Target, indole-3-glycerol phosphate synthase from Chloroflexota: MILDDIMVHKRIEVAHRSSIQSLAALMRIAIDRPPALDLVEALEQPGVRLIAEIKRASPSRGLLCPSLVPAEMARTYATHGASAISVLTDEHFFQGSLDDLLAVKAALREAGAALPVLRKDFICDPYQVVEARAYDADAILLIVAALSDDTLGELLALSRALGMAALVEVHDATELRRALLHAPQVIGINNRDLRTFTVDLDTFGRLRPDIPAGIVTVAESGIHSTADVARLAEMGADAVLVGEALVTAPDVAARVRELAGGIVG

Starting design, an 82-residue minibinder: MKEEIDEIFDQMEEILEKMVDGDNADKELLELFRENRDRFKKNPKLKRFLLVLLYFALKNSGKNDDEIKEELKKQREEIEKF

The site was a largely helical surface on which target residues L23, A24, M27, I31, P126, A157, L158, A161 and L162 formed a nonpolar patch bordered by R28, D32 and E154. Binder helix 1 lay against L23, A24, M27 and I31 and formed salt bridges to target R28 through D10 and E13. Binder helix 3 stretched across the patch, from K45 beside target D32 to K59 beside target E154. All structures and effects on binding were computed, and none was measured. Every substitution below was in the binder, and each design was compared with the parent, the best design up to that point.

R48K, in helix 3, was expected to hurt binding. The arginine had rested on target I31 and L162 and hydrogen-bonded to the backbone of A161. Lysine kept only the L162 contact and placed its positive charge near target R133. Poorer coverage of the patch and charge repulsion may both have contributed.

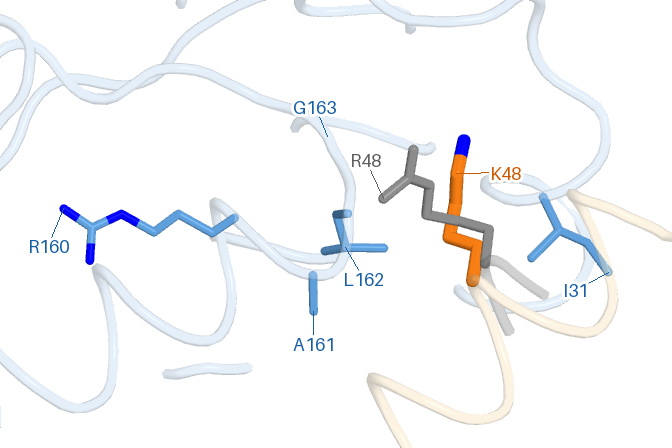
R48K near target I31, A161 and L162, with the old side chain in gray, the new one in orange and target residues in blue. Throughout, dashed lines are the polar contacts of just the one model drawn; a bond that most other predictions lack is treated as absent in the text.

F9Q+R48Y+F56M was expected to hurt severely. In the parent, F9 in helix 1 had covered target R28 and I31, while F56 in helix 3 had covered L23 and P126. Replacing both rings together with R48 may have removed too much of the interface, but the new design could not be placed reliably on the target, and no single substitution could be blamed.

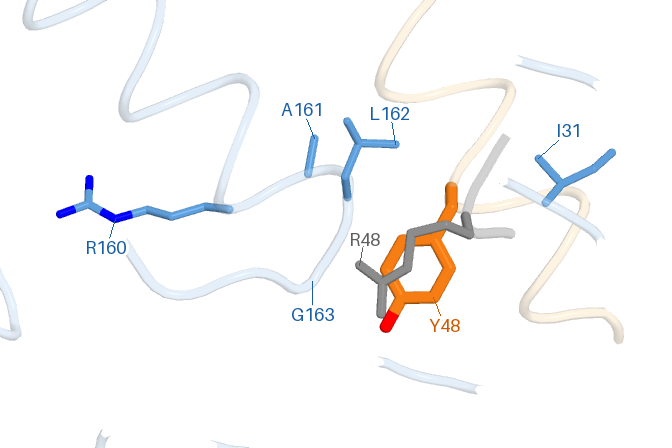
R48Y near target I31, A161 and L162.

For F9V+L51K+V52I, the expectation was that binding would be hurt. V9 still reached target R28 and I31. In helix 3, K51 only grazed target A161, where leucine had packed, and I52 retained M27, A161 and L162 but lost L158. Binder R48 also lost its I31 contact and its hydrogen bond to A161. Together these changes suggested a looser fit over the nonpolar patch, although their separate effects were unresolved.

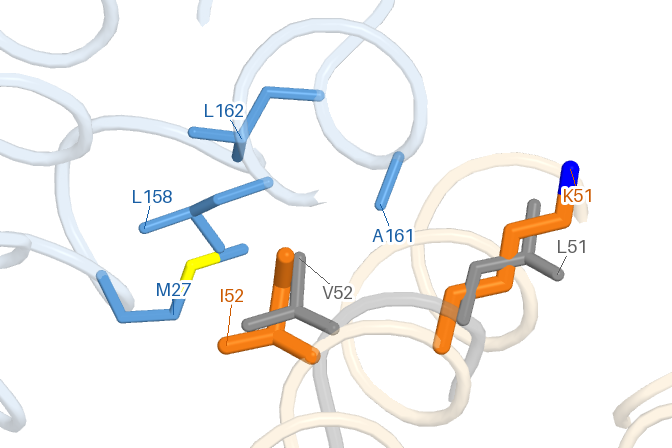
V52I and L51K beside target M27, L158, A161 and L162.

K45E was expected to hurt. The helix 3 lysine had lain along target I31 and paired with D32, whereas glutamate made only glancing contact with I31 and P35. Binder R48 lost I31 and binder V52 lost A161. An acid probably suited the neighborhood of D32 poorly, and a new salt bridge from binder K59 to target E154 did not make up the loss.

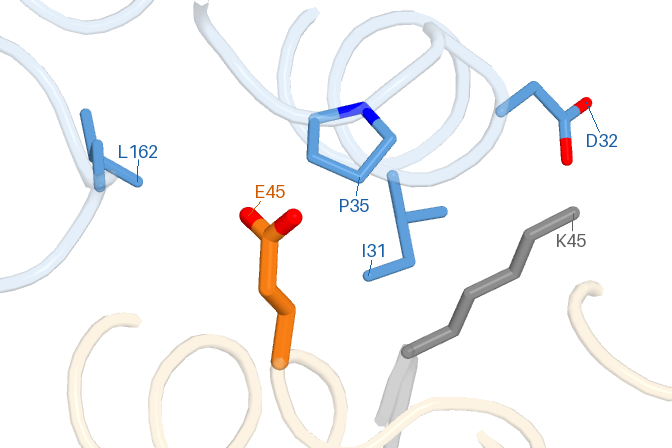
K45E near target I31, D32 and P35.

At the same position, K45V was expected to hurt considerably. Valine preserved packing on target I31 but could not pair with D32. Binder R48 lost both I31 and its hydrogen bond to A161, and binder V52 again lost A161. Charge alone could not explain why valine fared worse than glutamate. Its short, branched side chain, which is less favorable in a helix, may have disturbed the neighboring contacts more.

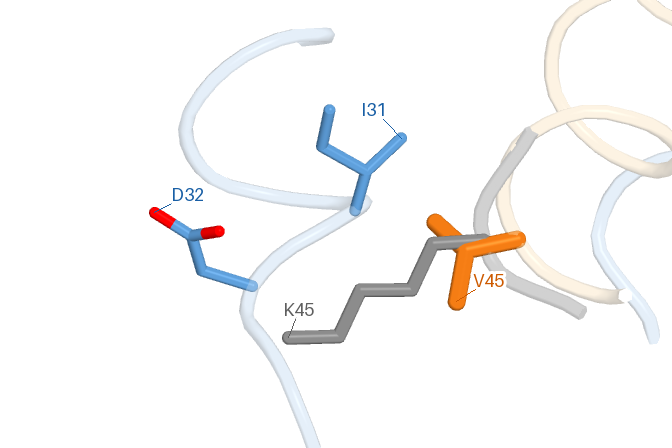
K45V beside target I31 and D32.

R48M was expected to make little difference. Methionine gave up the hydrogen bond to target A161 but remained against both I31 and L162. Comparison with R48K suggested that spanning these two nonpolar residues mattered more than the charge or the hydrogen bond. The substitution was not carried forward.

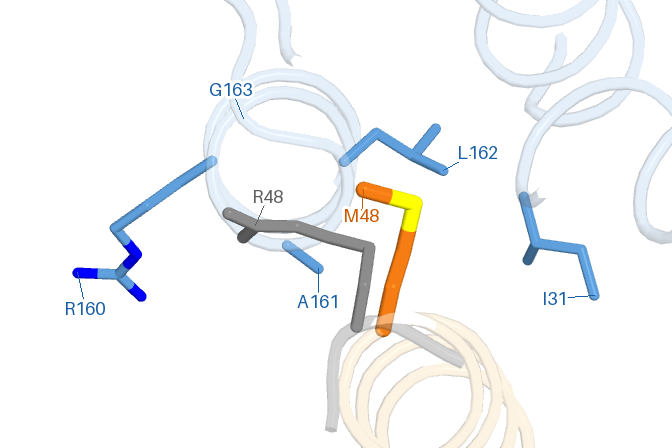
R48M near target I31, A161 and L162.

D65S, in helix 4, was expected to help, and this design became the parent. The aspartate had made no consistent contact with the target. Serine hydrogen-bonded to target D150 and fitted against D150, G153 and E154. Binder K59 traded its packing on E154 for a salt bridge, and binder K69 gained a hydrogen bond to the backbone of target H182. Replacing a negative charge with a small hydroxyl group probably let helix 4 settle against this acidic edge of the site.

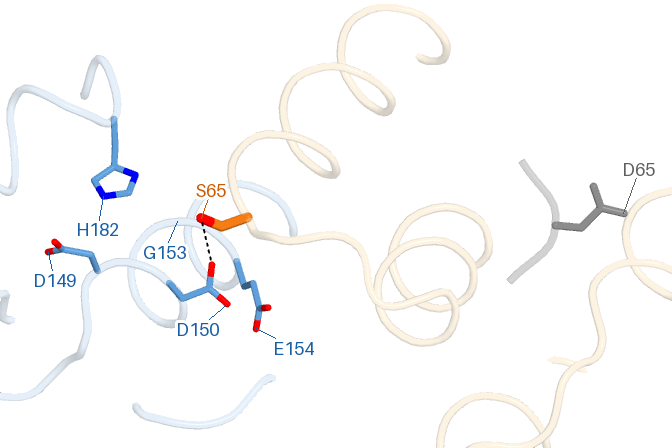
D65S near target D150, G153 and E154, with the old binder superimposed on the new pose.

No appreciable change was expected from K45R, and the parent was retained. Arginine reproduced the packing on target I31 and the salt bridge to D32, and added a hydrogen bond to the I31 backbone. Either long, basic side chain therefore appeared to suit the position.

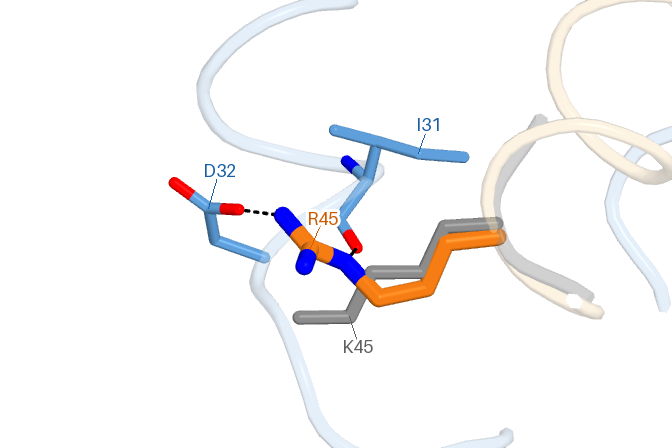
K45R beside target I31 and D32.

Binding was expected to be hurt by Y55S. The tyrosine ring in helix 3 had covered target E154, A157 and L158, but serine scarcely reached A157, L158 and A161. Binder F56 and K59 picked up packing on L158 and E154, respectively, while binder S65 lost its packing on D150, G153 and E154. The ring thus seemed both to fill this part of the interface and to support the placement of helix 4.

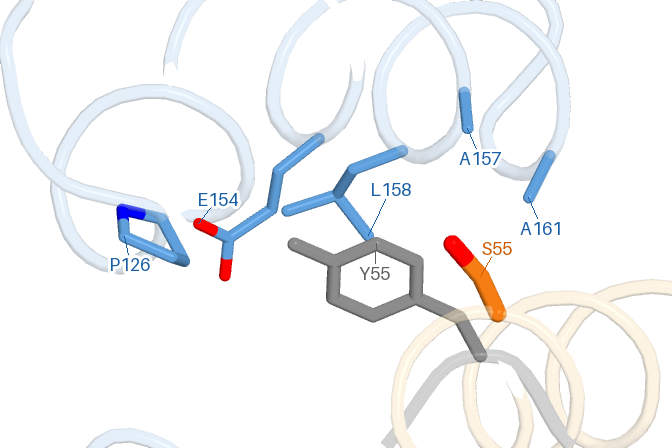
Y55S near target E154, A157, L158 and A161.

F9W was expected to hurt substantially. Tryptophan stayed on target I31 but lost the contact that phenylalanine had made with R28. The larger ring may have fitted poorly between these residues, although the contacts alone did not account for so large an effect.

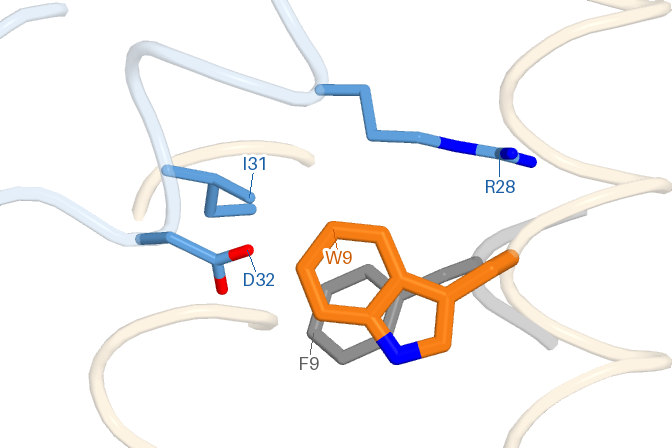
F9W beside target R28, I31 and D32.

L16F, in helix 1, was also expected to hurt severely. Phenylalanine touched the same target residues as leucine, namely L23, A24 and M27, and the only loss was the distant salt bridge between binder K45 and target D32. The contacts offered little explanation, but a rigid ring may have been too bulky for a space that leucine already filled.

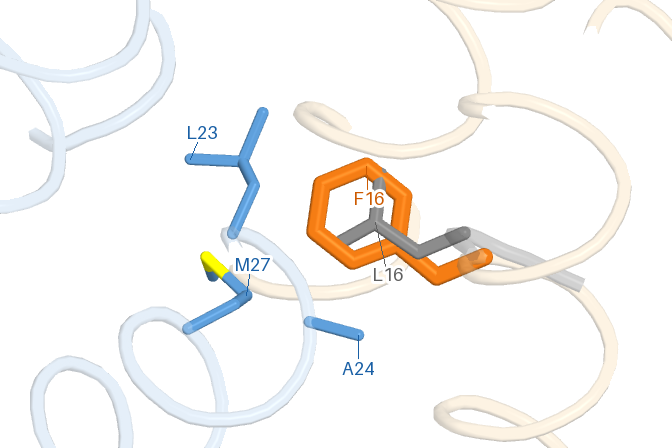
L16F against target L23, A24 and M27.

With R76E, in helix 4, binding was expected to stay about the same. The arginine had only brushed target R160, and glutamate formed a salt bridge with it. A pair at the rim of an interface competes with water, which may explain the lack of benefit. The parent was kept.

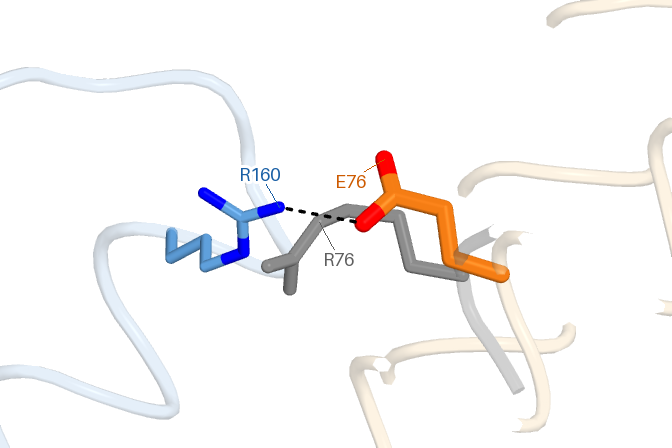
R76E beside target R160.

D6E was expected neither to help nor to hurt, and was not adopted. Lengthening this helix 1 side chain turned a marginal contact with target R28 into a salt bridge. R28 already had binder D10 and E13 as partners, so another acid probably had little to add.

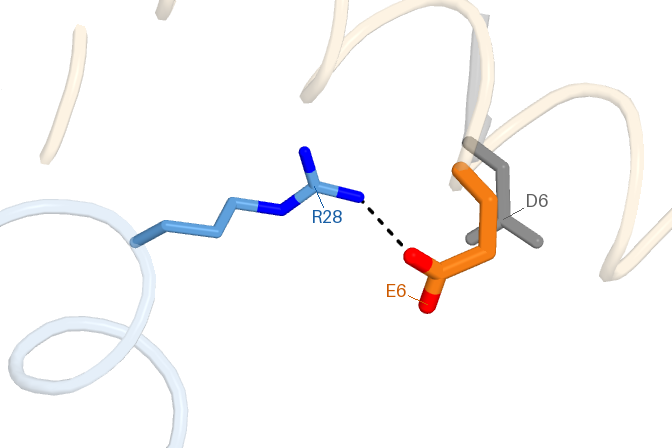
D6E beside target R28.

K69V+L72F+K73E was expected to help and gave a new parent. All three substitutions lay in helix 4. V69 exchanged the lysine's hydrogen bond to target H182 for packing on G153 and E154. F72 covered target A157 and A161, where leucine had only grazed A157. E73 lay against target R160 and formed a salt bridge with it, whereas K73 had made no lasting contact. Binder S65 left G153 but gained hydrogen bonds to E154 and the D150 backbone. Glycine and alanine leave a helix surface open to close nonpolar packing, and this, together with the complementary charge, plausibly explained the gain. None of the substitutions was tested alone.

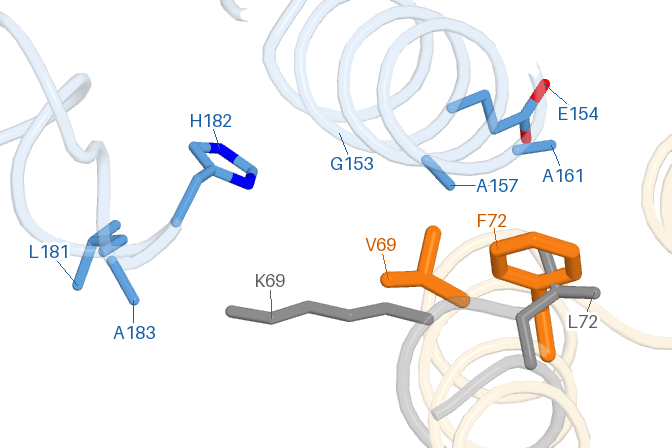
K69V and L72F near target G153, E154, A157 and A161.

D6Q+K45R+Y55F was expected to leave binding essentially unchanged, and the parent stood. Q6 hydrogen-bonded to target R28, which D6 had hardly reached. K45 had only packed on target I31 in this parent, and R45 added a hydrogen bond to its backbone. F55 lost the tyrosine's hydrogen bond to the target E154 backbone but still covered E154, A157 and L158. Taken with Y55S, this suggested that the ring mattered more than the hydroxyl, although offsetting effects could not be excluded.

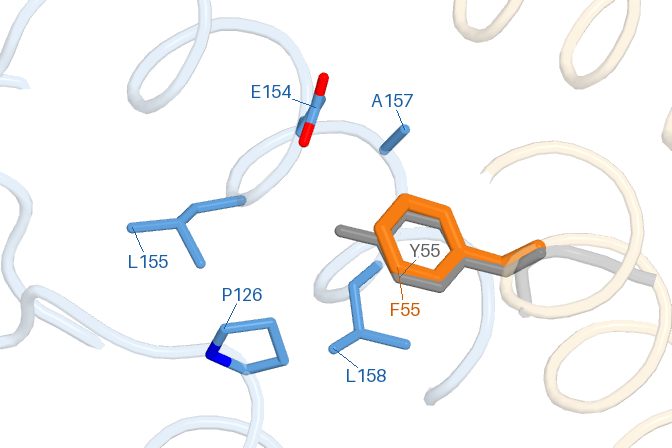
Y55F near target E154, A157 and L158.

The best design overall carried D65S+K69V+L72F+K73E. It had a confidently modelled interface and was predicted to bind far better than the starting design.

Final design: MKEEIDEIFDQMEEILEKMVDGDNADKELLELFRENRDRFKKNPKLKRFLLVLLYFALKNSGKNSDEIVEEFEKQREEIEKF

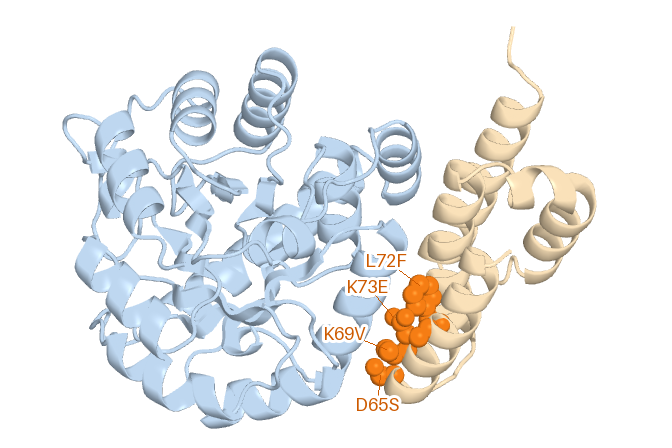
The final complex, with the target in pale blue, the binder in pale orange and side chains that differ from the start as orange spheres.

Overall, the predictions favored closely fitted nonpolar side chains over the target's central patch. In binder helix 1, these were F9 on target R28 and I31 and L16 on L23, A24 and M27. In helix 3, they favored a long, basic residue at 45 near target I31 and D32, arginine or methionine at 48 to span I31 and L162, and an aromatic ring at 55 over E154, A157 and L158. Binder F49, L51, V52 and F56 completed this surface, though none was varied alone. The predicted gains came from helix 4, with a small, neutral hydrogen-bonding residue at 65 beside target D150 and E154 and, as a group, nonpolar residues at 69 and 72 over G153, A157 and A161 with an acid at 73 facing R160.

The predictions disfavored larger rings at binder positions 9 and 16, glutamate or valine at 45, lysine at 48, serine at 55 and aspartate at 65. Extra salt bridges from positions 6 and 76 brought no expected benefit.